The target is a bacterial DUF4160 domain-containing protein, possibly a single domain of it. Its site is a patch of helices and adjoining loops, approached here by an antibody Fv.

Target sequence: MPEICRFQGIIIKLIYMDDEKHHKPHVHVYYGEYSASVGIDGEILAGSLPLKQLKLVNAWMILREEELYHAWNNAVRGMSFEKIEPLR

Starting design: VH: QLQLQESGPGLVKPSETLTLTCTVSGGSIISGSQQYVWIRQPPGKGLEWIGHILSKGTTSYNPSLKSRVTVSVDTSKNQFSLKLNSVAATDTALYYCAREDVRDYPKLKVIWGQGTLVTVSS VL: QSALTQPASVSGSPGQSITISCTGTSSNIGQYDGVSWYQQHPGKAPELMIYKVSTRPSGVSDRFSGSKSGNTASLTISGLQAEDEADYYCSSWTDGDVQVFGGGTKLTVL

The two are predicted to dock like this:
């Protein structure tokens, strides 16, 4: 189960599973009791996060967009991916 | 409907640079979920991966070609290109461009161009 | 020399099942699940039949299945049909986001 990044109490995992619930590139985000599936494009697909943490995740995803899509492409193909630098 | 079309010279002299362009129609080169690929096939032989590029410019290349190859993308022209320096007879092949896309989870889709034959000869 | 080893040819009769093997190393097929299979009819571009060892893209018949054990991947075609006569290539992703291909297998339907 690959954690791809963590910062400020937020844990972000990139999970490619044989799961038909989500059809586009996305991450799973955990913050305390909250969890959400968030598209790399910023769309919340499932769950919820407090507004501040959602803004932080979206900012991070904008800054790391290409790295995230590259990790997603590797996961789809059965390859590994490296962790991504956190939001500073 | 999305289509890919290779264009470029059919004949290139030894030691010169081969440049091929793949034009994408019926869709856009704007999503990071897509990889743009060059593959070649020498006459009567098997497939050889040349390399790929993501829409934002991240590349990977076949180690045996890496010193001579550059793949690039121009999103404004909806094109990606192959540049192969210092060609020799062994670079004679049918060159394919392809687009790999994972829009439908978990289904990878690959769309190929028709291929363009490049002959390296004096 | 191809990085992945496939038999040069295999044959079968209509309605039978056949299996094409693809042997790599612990640094590609043994380590990663990035195995793909391509079908190529004469004069045409290859078509992706299987990726990630066993996943079929949309539109590919469930007669095509894939598996691996150790360093060897396998493509199985059940209910063999004349249209399955083609060249078949395996490929694998390896370190550094590099793709390598097998030498190809000619399938003949008798």
């Amino acid at each position: 189960m690959p954690e791809i990044c963590r910062f400020q109490g937020i844990i972000i995992k990139l999970i490619y599973m044989d799961d038909e619930k989500h059809h586009k590139p996305h991450v799973h985000v955990y913050y305390g009791e909250y969890s959400a599936s968030v598209g790399i494009d910023g769309e919340i697909l499932a769950g919820s996060l407090p507004l501040k943490q959602l803004k932080l995740v979206n900012a991070w995803m904008i800054l790391r967009e290409e790295e995230l899509y590259h990790a997603w492409n590797n996961a789809v193909r059965g390859m590994s991916f490296e962790k991504i630098e956190p939001l500073r | 409907q999305l289509q890919l079309q290779e264009s470029g010279p059919g004949l290139v002299k030894p030691s010169e640079t081969l440049t091929l362009t793949c034009t994408v129609s019926g869709g856009s080169i704007i999503s990071g979920s897509q990889q743009y690929v060059w593959i070649r096939q020498p006459p009567g032989k098997g497939l050889e991966w040349i390399g790929h590029i993501l829409s934002k410019g991240t590349t990977s290349y076949n180690p045996s070609l890496k010193s001579r190859v550059t793949v690039s993308v121009d999103t404004s022209k909806n094109q990606f290109s192959l540049k192969l320096n210092s060609v020799a007879a062994t670079d004679t092949a049918l060159y394919y461009c392809a687009r790999e896309d994972v829009r439908d989870y978990p289904k990878l889709k690959v769309i190929w161009g028709q291929g363009t034959l490049v002959t390296v000869s004096s | 020399q191809s990085a992945l080893t496939q038999p040069a040819s295999v044959s079968g009769s209509p309605g039978q099942s056949i299996t094409i093997s693809c042997t790599g190393t612990s640094s590609n097929i043994g380590q990663y699940d990035g195995v793909s299979w391509y079908q190529q009819h004469p004069g045409k571009a290859p078509e992706l039949m299987i990726y990630k060892v066993s996943t079929r893209p949309s539109g590919v018949s469930d007669r095509f299945s894939g598996s691996k054990s150790g360093n060897t991947a396998s493509l199985t075609i059940s209910g063999l049909q004349a249209e399955d006569e083609a060249d078949y290539y395996c490929s694998s992703w390896t370190d550094g986001d590099v793709q390598v291909f097998g030498g190809g297998t000619k399938l003949t339907v008798l």

All structures and binding effects described here are computed, and none is measured. Numbering runs sequentially along each chain. Binder residues carry HC (heavy chain) or LC (light chain), and unprefixed residues belong to the target.

The site includes a helical stretch from E66 to R77, the G78–S80 loop, and a segment between I15 and P25. At the start, CDR-H1 and CDR-H2 lie along the helix, CDR-H3 meets its far end, and the LC gathers around the loop that follows. Each candidate is compared with the parent sequence, the best design so far.

As a variant of the parent sequence, HC L108I with LC Y32D is predicted to be a far weaker binder. In the parent, HC L108 grazes R77, and LC Y32 skims G78, M79 and S80. The candidate cannot be placed reliably, so its contacts offer no explanation, and both edits are dropped.

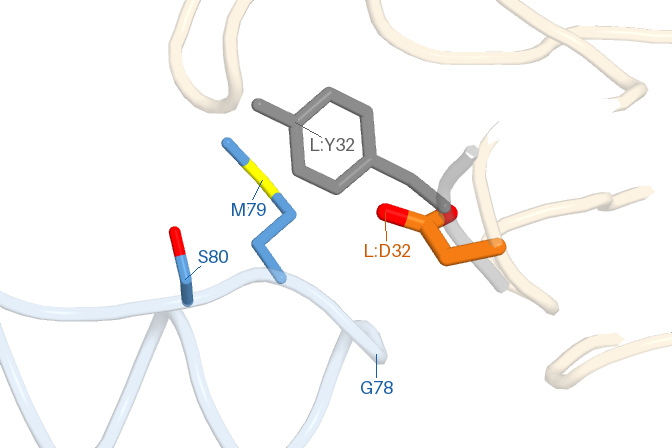
LC Y32D is overlaid on the parent pose near G78, M79 and S80, with the old side chain gray, the new one orange and target residues blue. In every panel, a dashed line is a polar contact in that particular model; the description keeps to bonds found in a majority of the models.

The HC E100Q variant is expected to bind far more weakly than the parent sequence. HC E100, in CDR-H3, forms a salt bridge with R77. Glutamine keeps roughly the same shape without the charge, and no dependable pose emerges, suggesting that the charge pair anchors the interface. Glutamate stays.

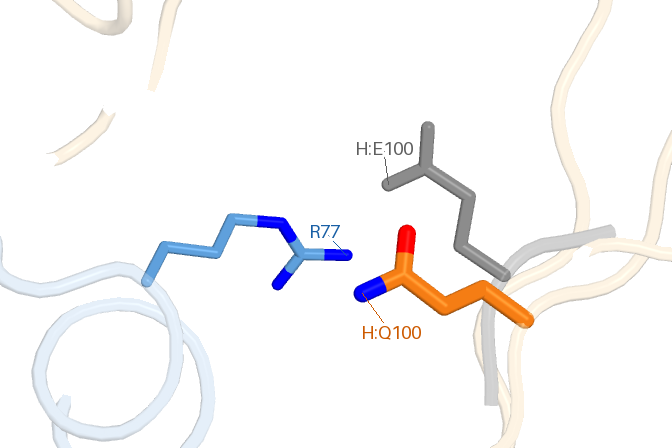
HC E100Q is shown beside R77.

Predicted binding by the HC G57E variant surpasses that of the parent sequence. This CDR-H2 position hydrogen-bonds to E66 through its backbone both before and after, while HC L54 gains packing against Y69. The new side chain has no evident partner, so the benefit may be indirect, perhaps a shift in the loop. The edit is carried forward.

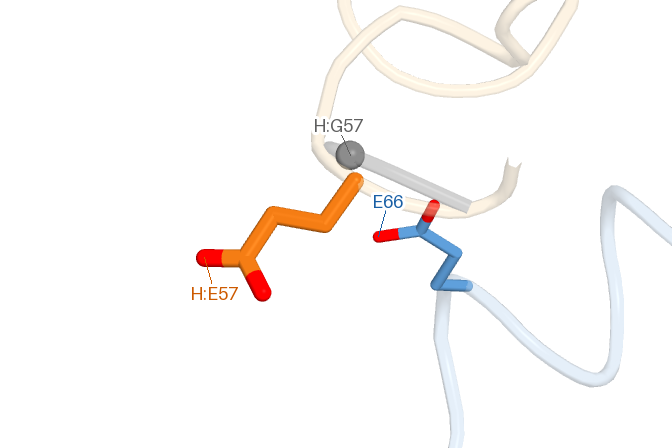
HC G57E is shown beside E66.

The candidate with HC K56S and LC D97Y is modelled as a much weaker binder than the parent sequence. HC K56 rests against E66, and LC D97, in CDR-L3, hydrogen-bonds to H70 and N74. Serine shortens one side chain and tyrosine replaces a compact carboxylate with a ring. Either could matter, but there is no credible pose to inspect. Neither is kept.

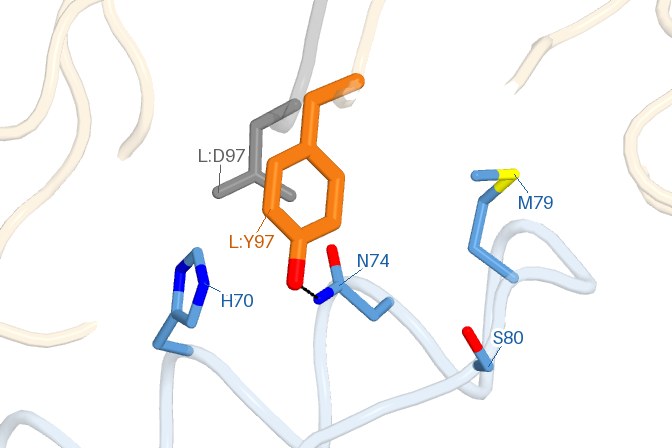
LC D97Y is shown with H70, N74, M79 and S80.

The HC G32E and HC Y105I variant is expected to show weaker binding than the parent sequence. HC G32 lightly contacts Y69 and N73; glutamate packs against Y69 but approaches E65, a possible repulsion. Isoleucine gives up HC Y105's faint contact with H22 and H23. Backbone hydrogen bonds from HC E57 and HC T58 to E66 also disappear. The pair is set aside.

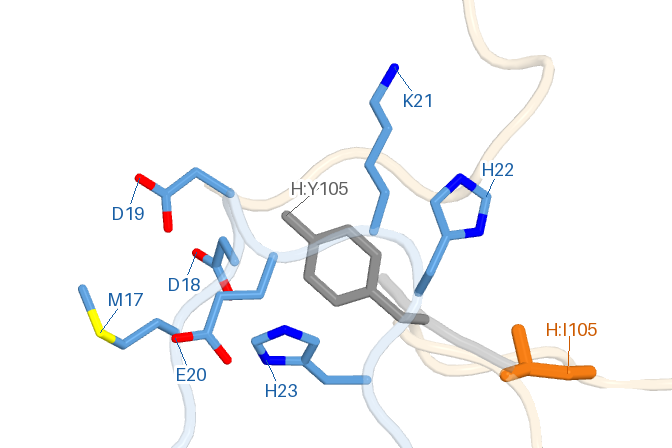
HC Y105I is shown along the target segment from M17 to H23.

Computed binding by the LC Y32N and LC D97E variant exceeds that of the parent sequence. Asparagine preserves tyrosine's packing against M79. Glutamate retains the hydrogen bonds to H70 and N74 and also reaches M79, plausibly through its extra methylene. HC G32 gains a backbone hydrogen bond to N73 as HC E57 loses its own to E66. Both edits are adopted, their separate contributions unresolved.

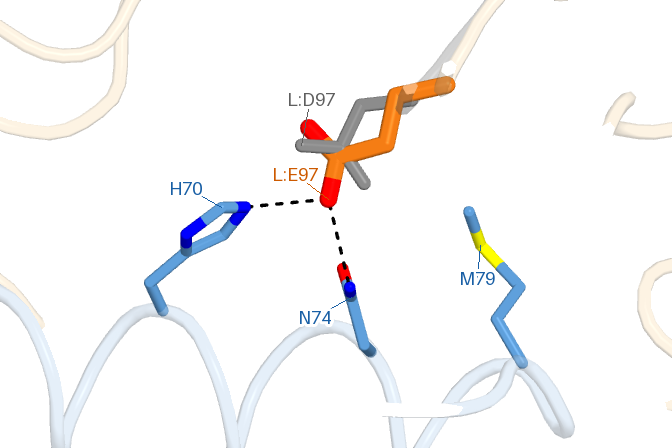
LC D97E is shown with H70, N74 and M79.

As a variant of the parent sequence, HC T58H with LC E97T is a far weaker predicted binder. Histidine lies against E66, E67 and H70 but forfeits HC T58's hydrogen bonds to E66. LC T97, perhaps too short, makes no lasting contact where glutamate bonds to H70 and N74. Either loss could account for the decline, and the parent stands.

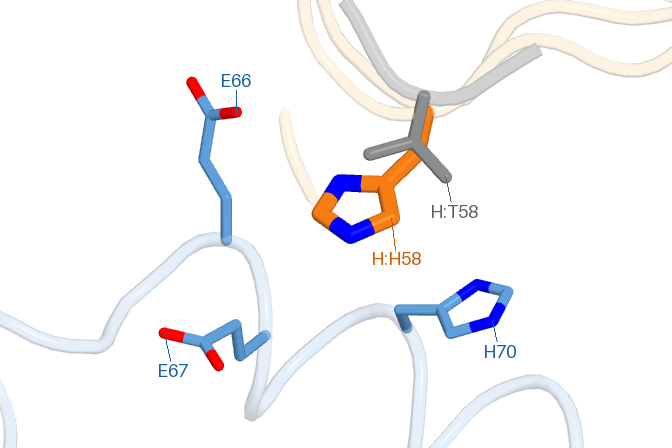
HC T58H is shown with E66, E67 and H70.

The LC D33T and LC W93Y variant is expected to bind much less well than the parent sequence. LC D33 makes a backbone-to-backbone hydrogen bond with G78, and LC W93 lies against M79. A smaller ring or a reshaped CDR-L1 might loosen this hold, but the candidate's placement is too uncertain to tell. Both are discarded.

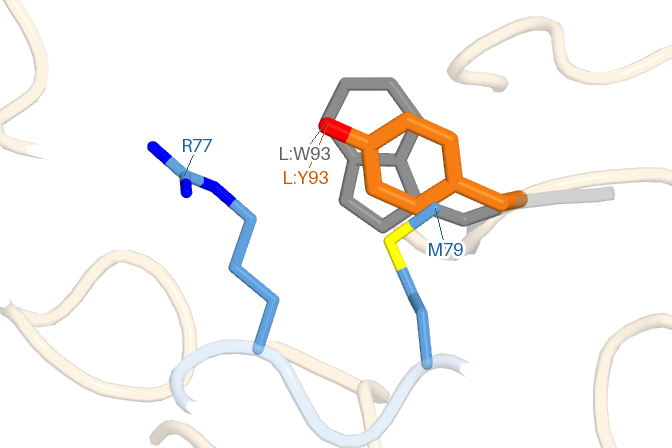
LC W93Y is overlaid on the parent pose beside R77 and M79.

Modelled binding by the HC S33T and LC T55N variant resembles that of the parent sequence. The added methyl at HC 33 firms up a marginal contact with Y69, while LC 55 trades its hydrogen bond to D18 for packing. HC T58 and LC N32 also lose contacts. Gains and losses may cancel, and the parent is unchanged.

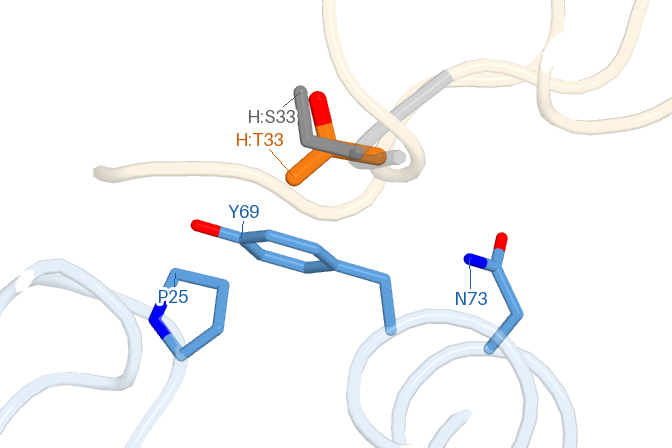
HC S33T is shown with P25, Y69 and N73.

LC T55K is predicted to be about as effective a binder as the parent sequence. In CDR-L2, lysine replaces the hydrogen bond to D18 with a salt bridge and packing, but LC E97 loses its hydrogen bond to N74. A new charge pair need not bring a net gain. Threonine stays.

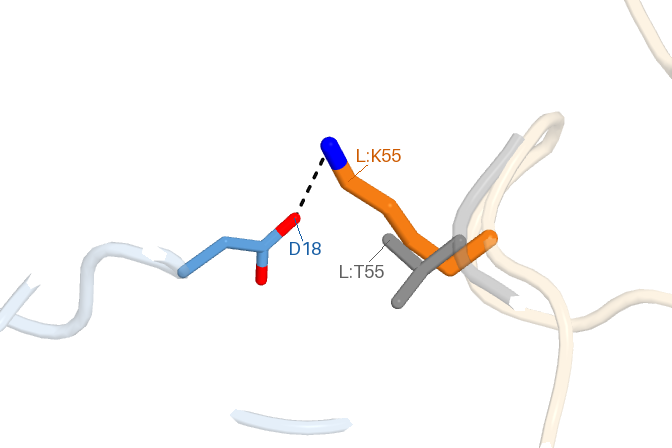
LC T55K is shown beside D18.

The LC G34A variant is expected to bind on par with the parent sequence. Glycine and alanine both only brush R77, G78 and M79. HC E100 gains packing against R77, while LC N32 and LC D33 lose theirs against the target loop. The methyl seems tolerated but is not retained.

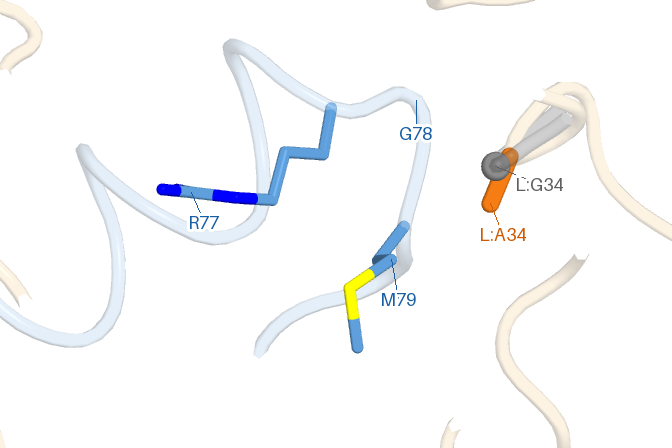
LC G34A is shown with R77, G78 and M79.

Predicted binding by the HC K107Y variant falls far behind that of the parent sequence. This CDR-H3 lysine packs against Y16 and H23 and hydrogen-bonds to the backbone of H22 and H23. Tyrosine merely grazes Y16, and HC G32 and HC T58 lose helix contacts. A flexible amine probably reaches backbone carbonyls that a rigid ring cannot. Lysine stays.

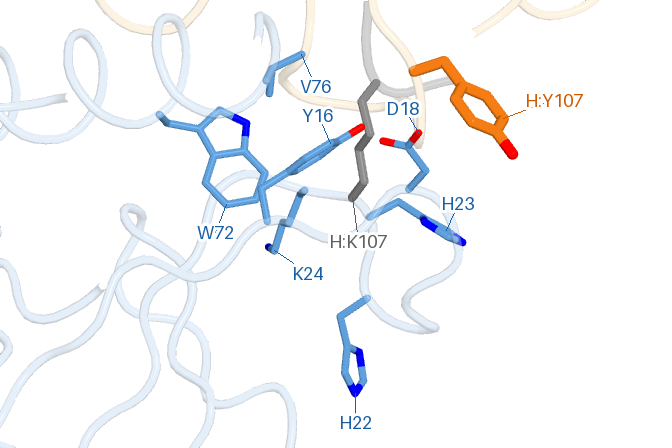
HC K107Y is shown with target residues including Y16, H22 and H23.

HC Q35L is modelled as roughly the equal of the parent sequence in binding. Glutamine lightly touches N73 and R77, leucine only R77, and HC Y105 loses packing against H23. This CDR-H1 side chain appears to contribute little in this parent, and the edit is not taken up.

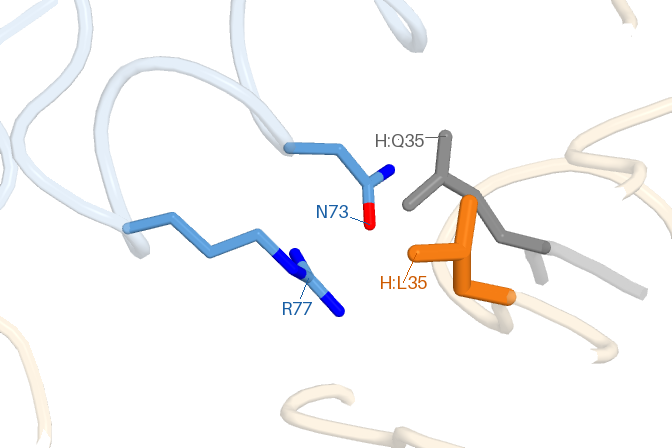
HC Q35L is shown with N73 and R77.

The HC D104H and HC L108E variant is expected to show far weaker binding than the parent sequence. In the parent, HC D104 skims H23 and HC L108 packs against R77. Glutamate might seem a natural partner for arginine, but it sacrifices nonpolar surface. With two edits and no trustworthy pose, the cause stays open. Both are dropped.

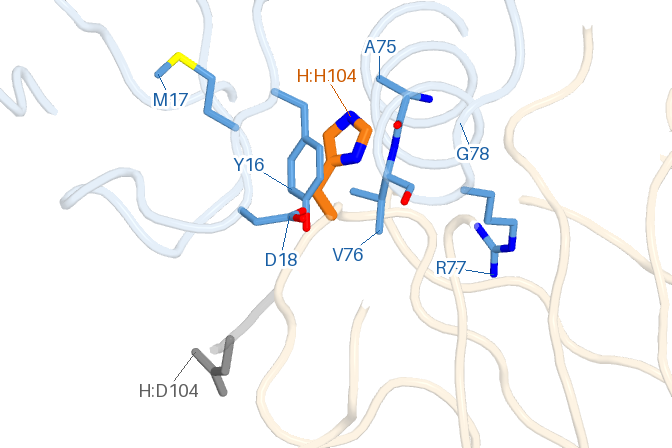
HC D104H is overlaid on the parent pose with Y16 to D18 and A75 to G78.

Computed binding by the HC V102L and LC E97I variant trails that of the parent sequence by a wide margin. Valine fits against W72, N73 and V76, whereas the larger leucine keeps only V76, suggesting a poorer fit. Isoleucine cannot reproduce LC E97's hydrogen bonds and finds no stable contact. HC G32, HC T58 and LC N32 lose contacts too. Neither edit survives.

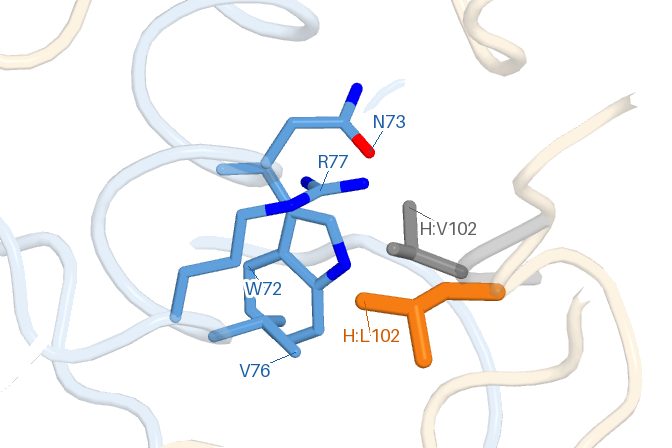
HC V102L is shown with W72, N73, V76 and R77.

As a variant of the parent sequence, HC S33T with HC P106M is predicted to be a stronger binder. Threonine packs against P25 and Y69, where serine makes only glancing contacts. Proline has no persistent partner, but methionine reaches D19, W72, A75 and V76, a largely nonpolar patch suited to its flexible side chain. HC Q35 gains a hydrogen bond to R77, and HC L54 and HC Y105 add packing, though HC T58 loses its bonds to E66. Methionine is a plausible contributor, but neither edit is tested alone. Both are carried forward.

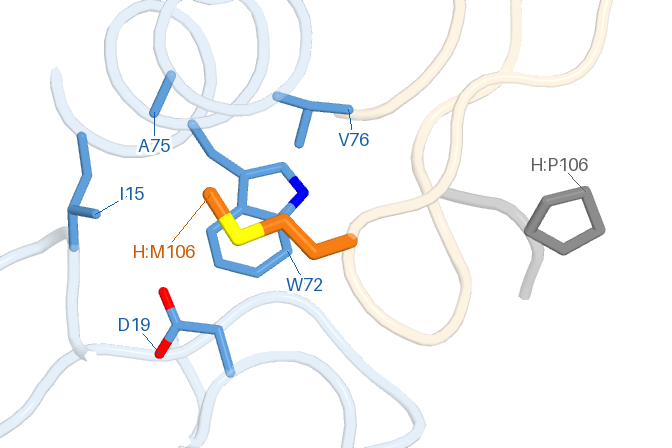
HC P106M is shown with I15, D19, W72, A75 and V76, the old binder overlaid on the new pose.

The LC N32Y and LC E97Y variant is expected to bind far more weakly than the parent sequence. LC 32 packs against M79 either way. LC Y97 lies against H70 and N74 without glutamate's hydrogen bonds, suggesting that packing is a poor substitute. LC W93 gains contact with R77, but HC Q35, HC M106 and HC L108 lose interactions. The pair is rejected.

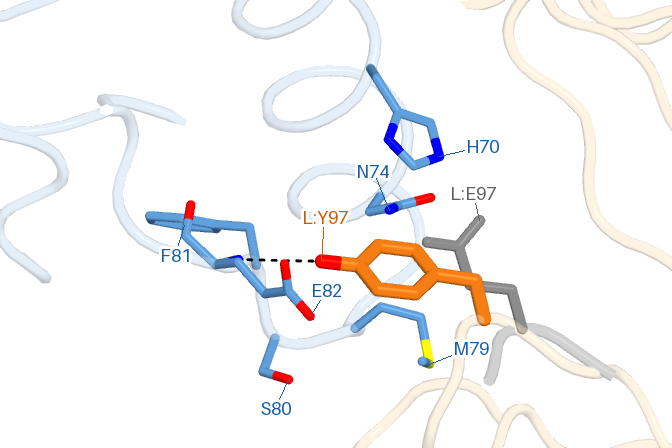
LC E97Y is shown with H70, N74 and M79 to E82.

The best design overall carries HC S33T, HC G57E, HC P106M, LC Y32N and LC D97E. It is predicted to bind far better than the start, with moderate confidence in its modelled interface.

Final design: VH: QLQLQESGPGLVKPSETLTLTCTVSGGSIISGTQQYVWIRQPPGKGLEWIGHILSKETTSYNPSLKSRVTVSVDTSKNQFSLKLNSVAATDTALYYCAREDVRDYMKLKVIWGQGTLVTVSS VL: QSALTQPASVSGSPGQSITISCTGTSSNIGQNDGVSWYQQHPGKAPELMIYKVSTRPSGVSDRFSGSKSGNTASLTISGLQAEDEADYYCSSWTDGEVQVFGGGTKLTVL

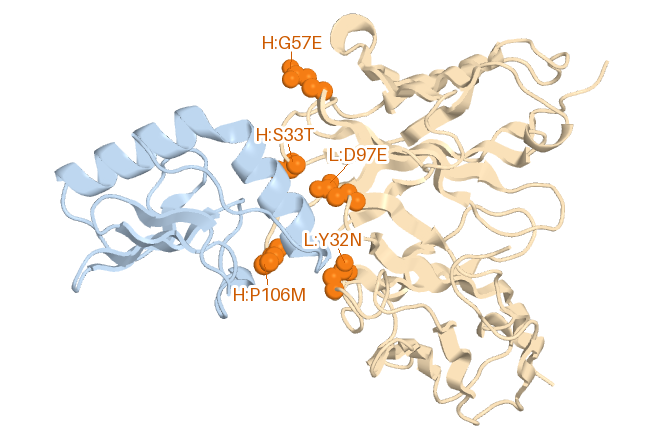
The final complex shows the target in pale blue and the binder in pale orange, with side chains that differ from the start as orange spheres.

The predictions favor a binder that holds the target helix with two acidic side chains: HC E100 against R77, and a carboxylate at LC 97, glutamate in the best design, against H70 and N74. The first is supported by a single edit, the second only by pairs. They also favor nonpolar packing around W72 and V76, from a compact valine at HC 102 and a flexible methionine at HC 106, with leucine at HC 108 against R77. Lysine is preferred over tyrosine at HC 107, although its bonds to H22 and H23 are not evident in the final model. On the target loop, the favored design pairs its CDR-L1 backbone with G78 and places LC N32 and LC W93 against M79.

The predictions argue against neutralizing HC E100 and, less directly, against tyrosine, threonine or isoleucine at LC 97 and new acids at HC 32, HC 108 or LC 32. Nearby like charge is not decisive by itself, since the favored HC E57 ends up close to E66. The substitutions tried at HC 35, LC 34 and LC 55 appear tolerated but bring no predicted gain.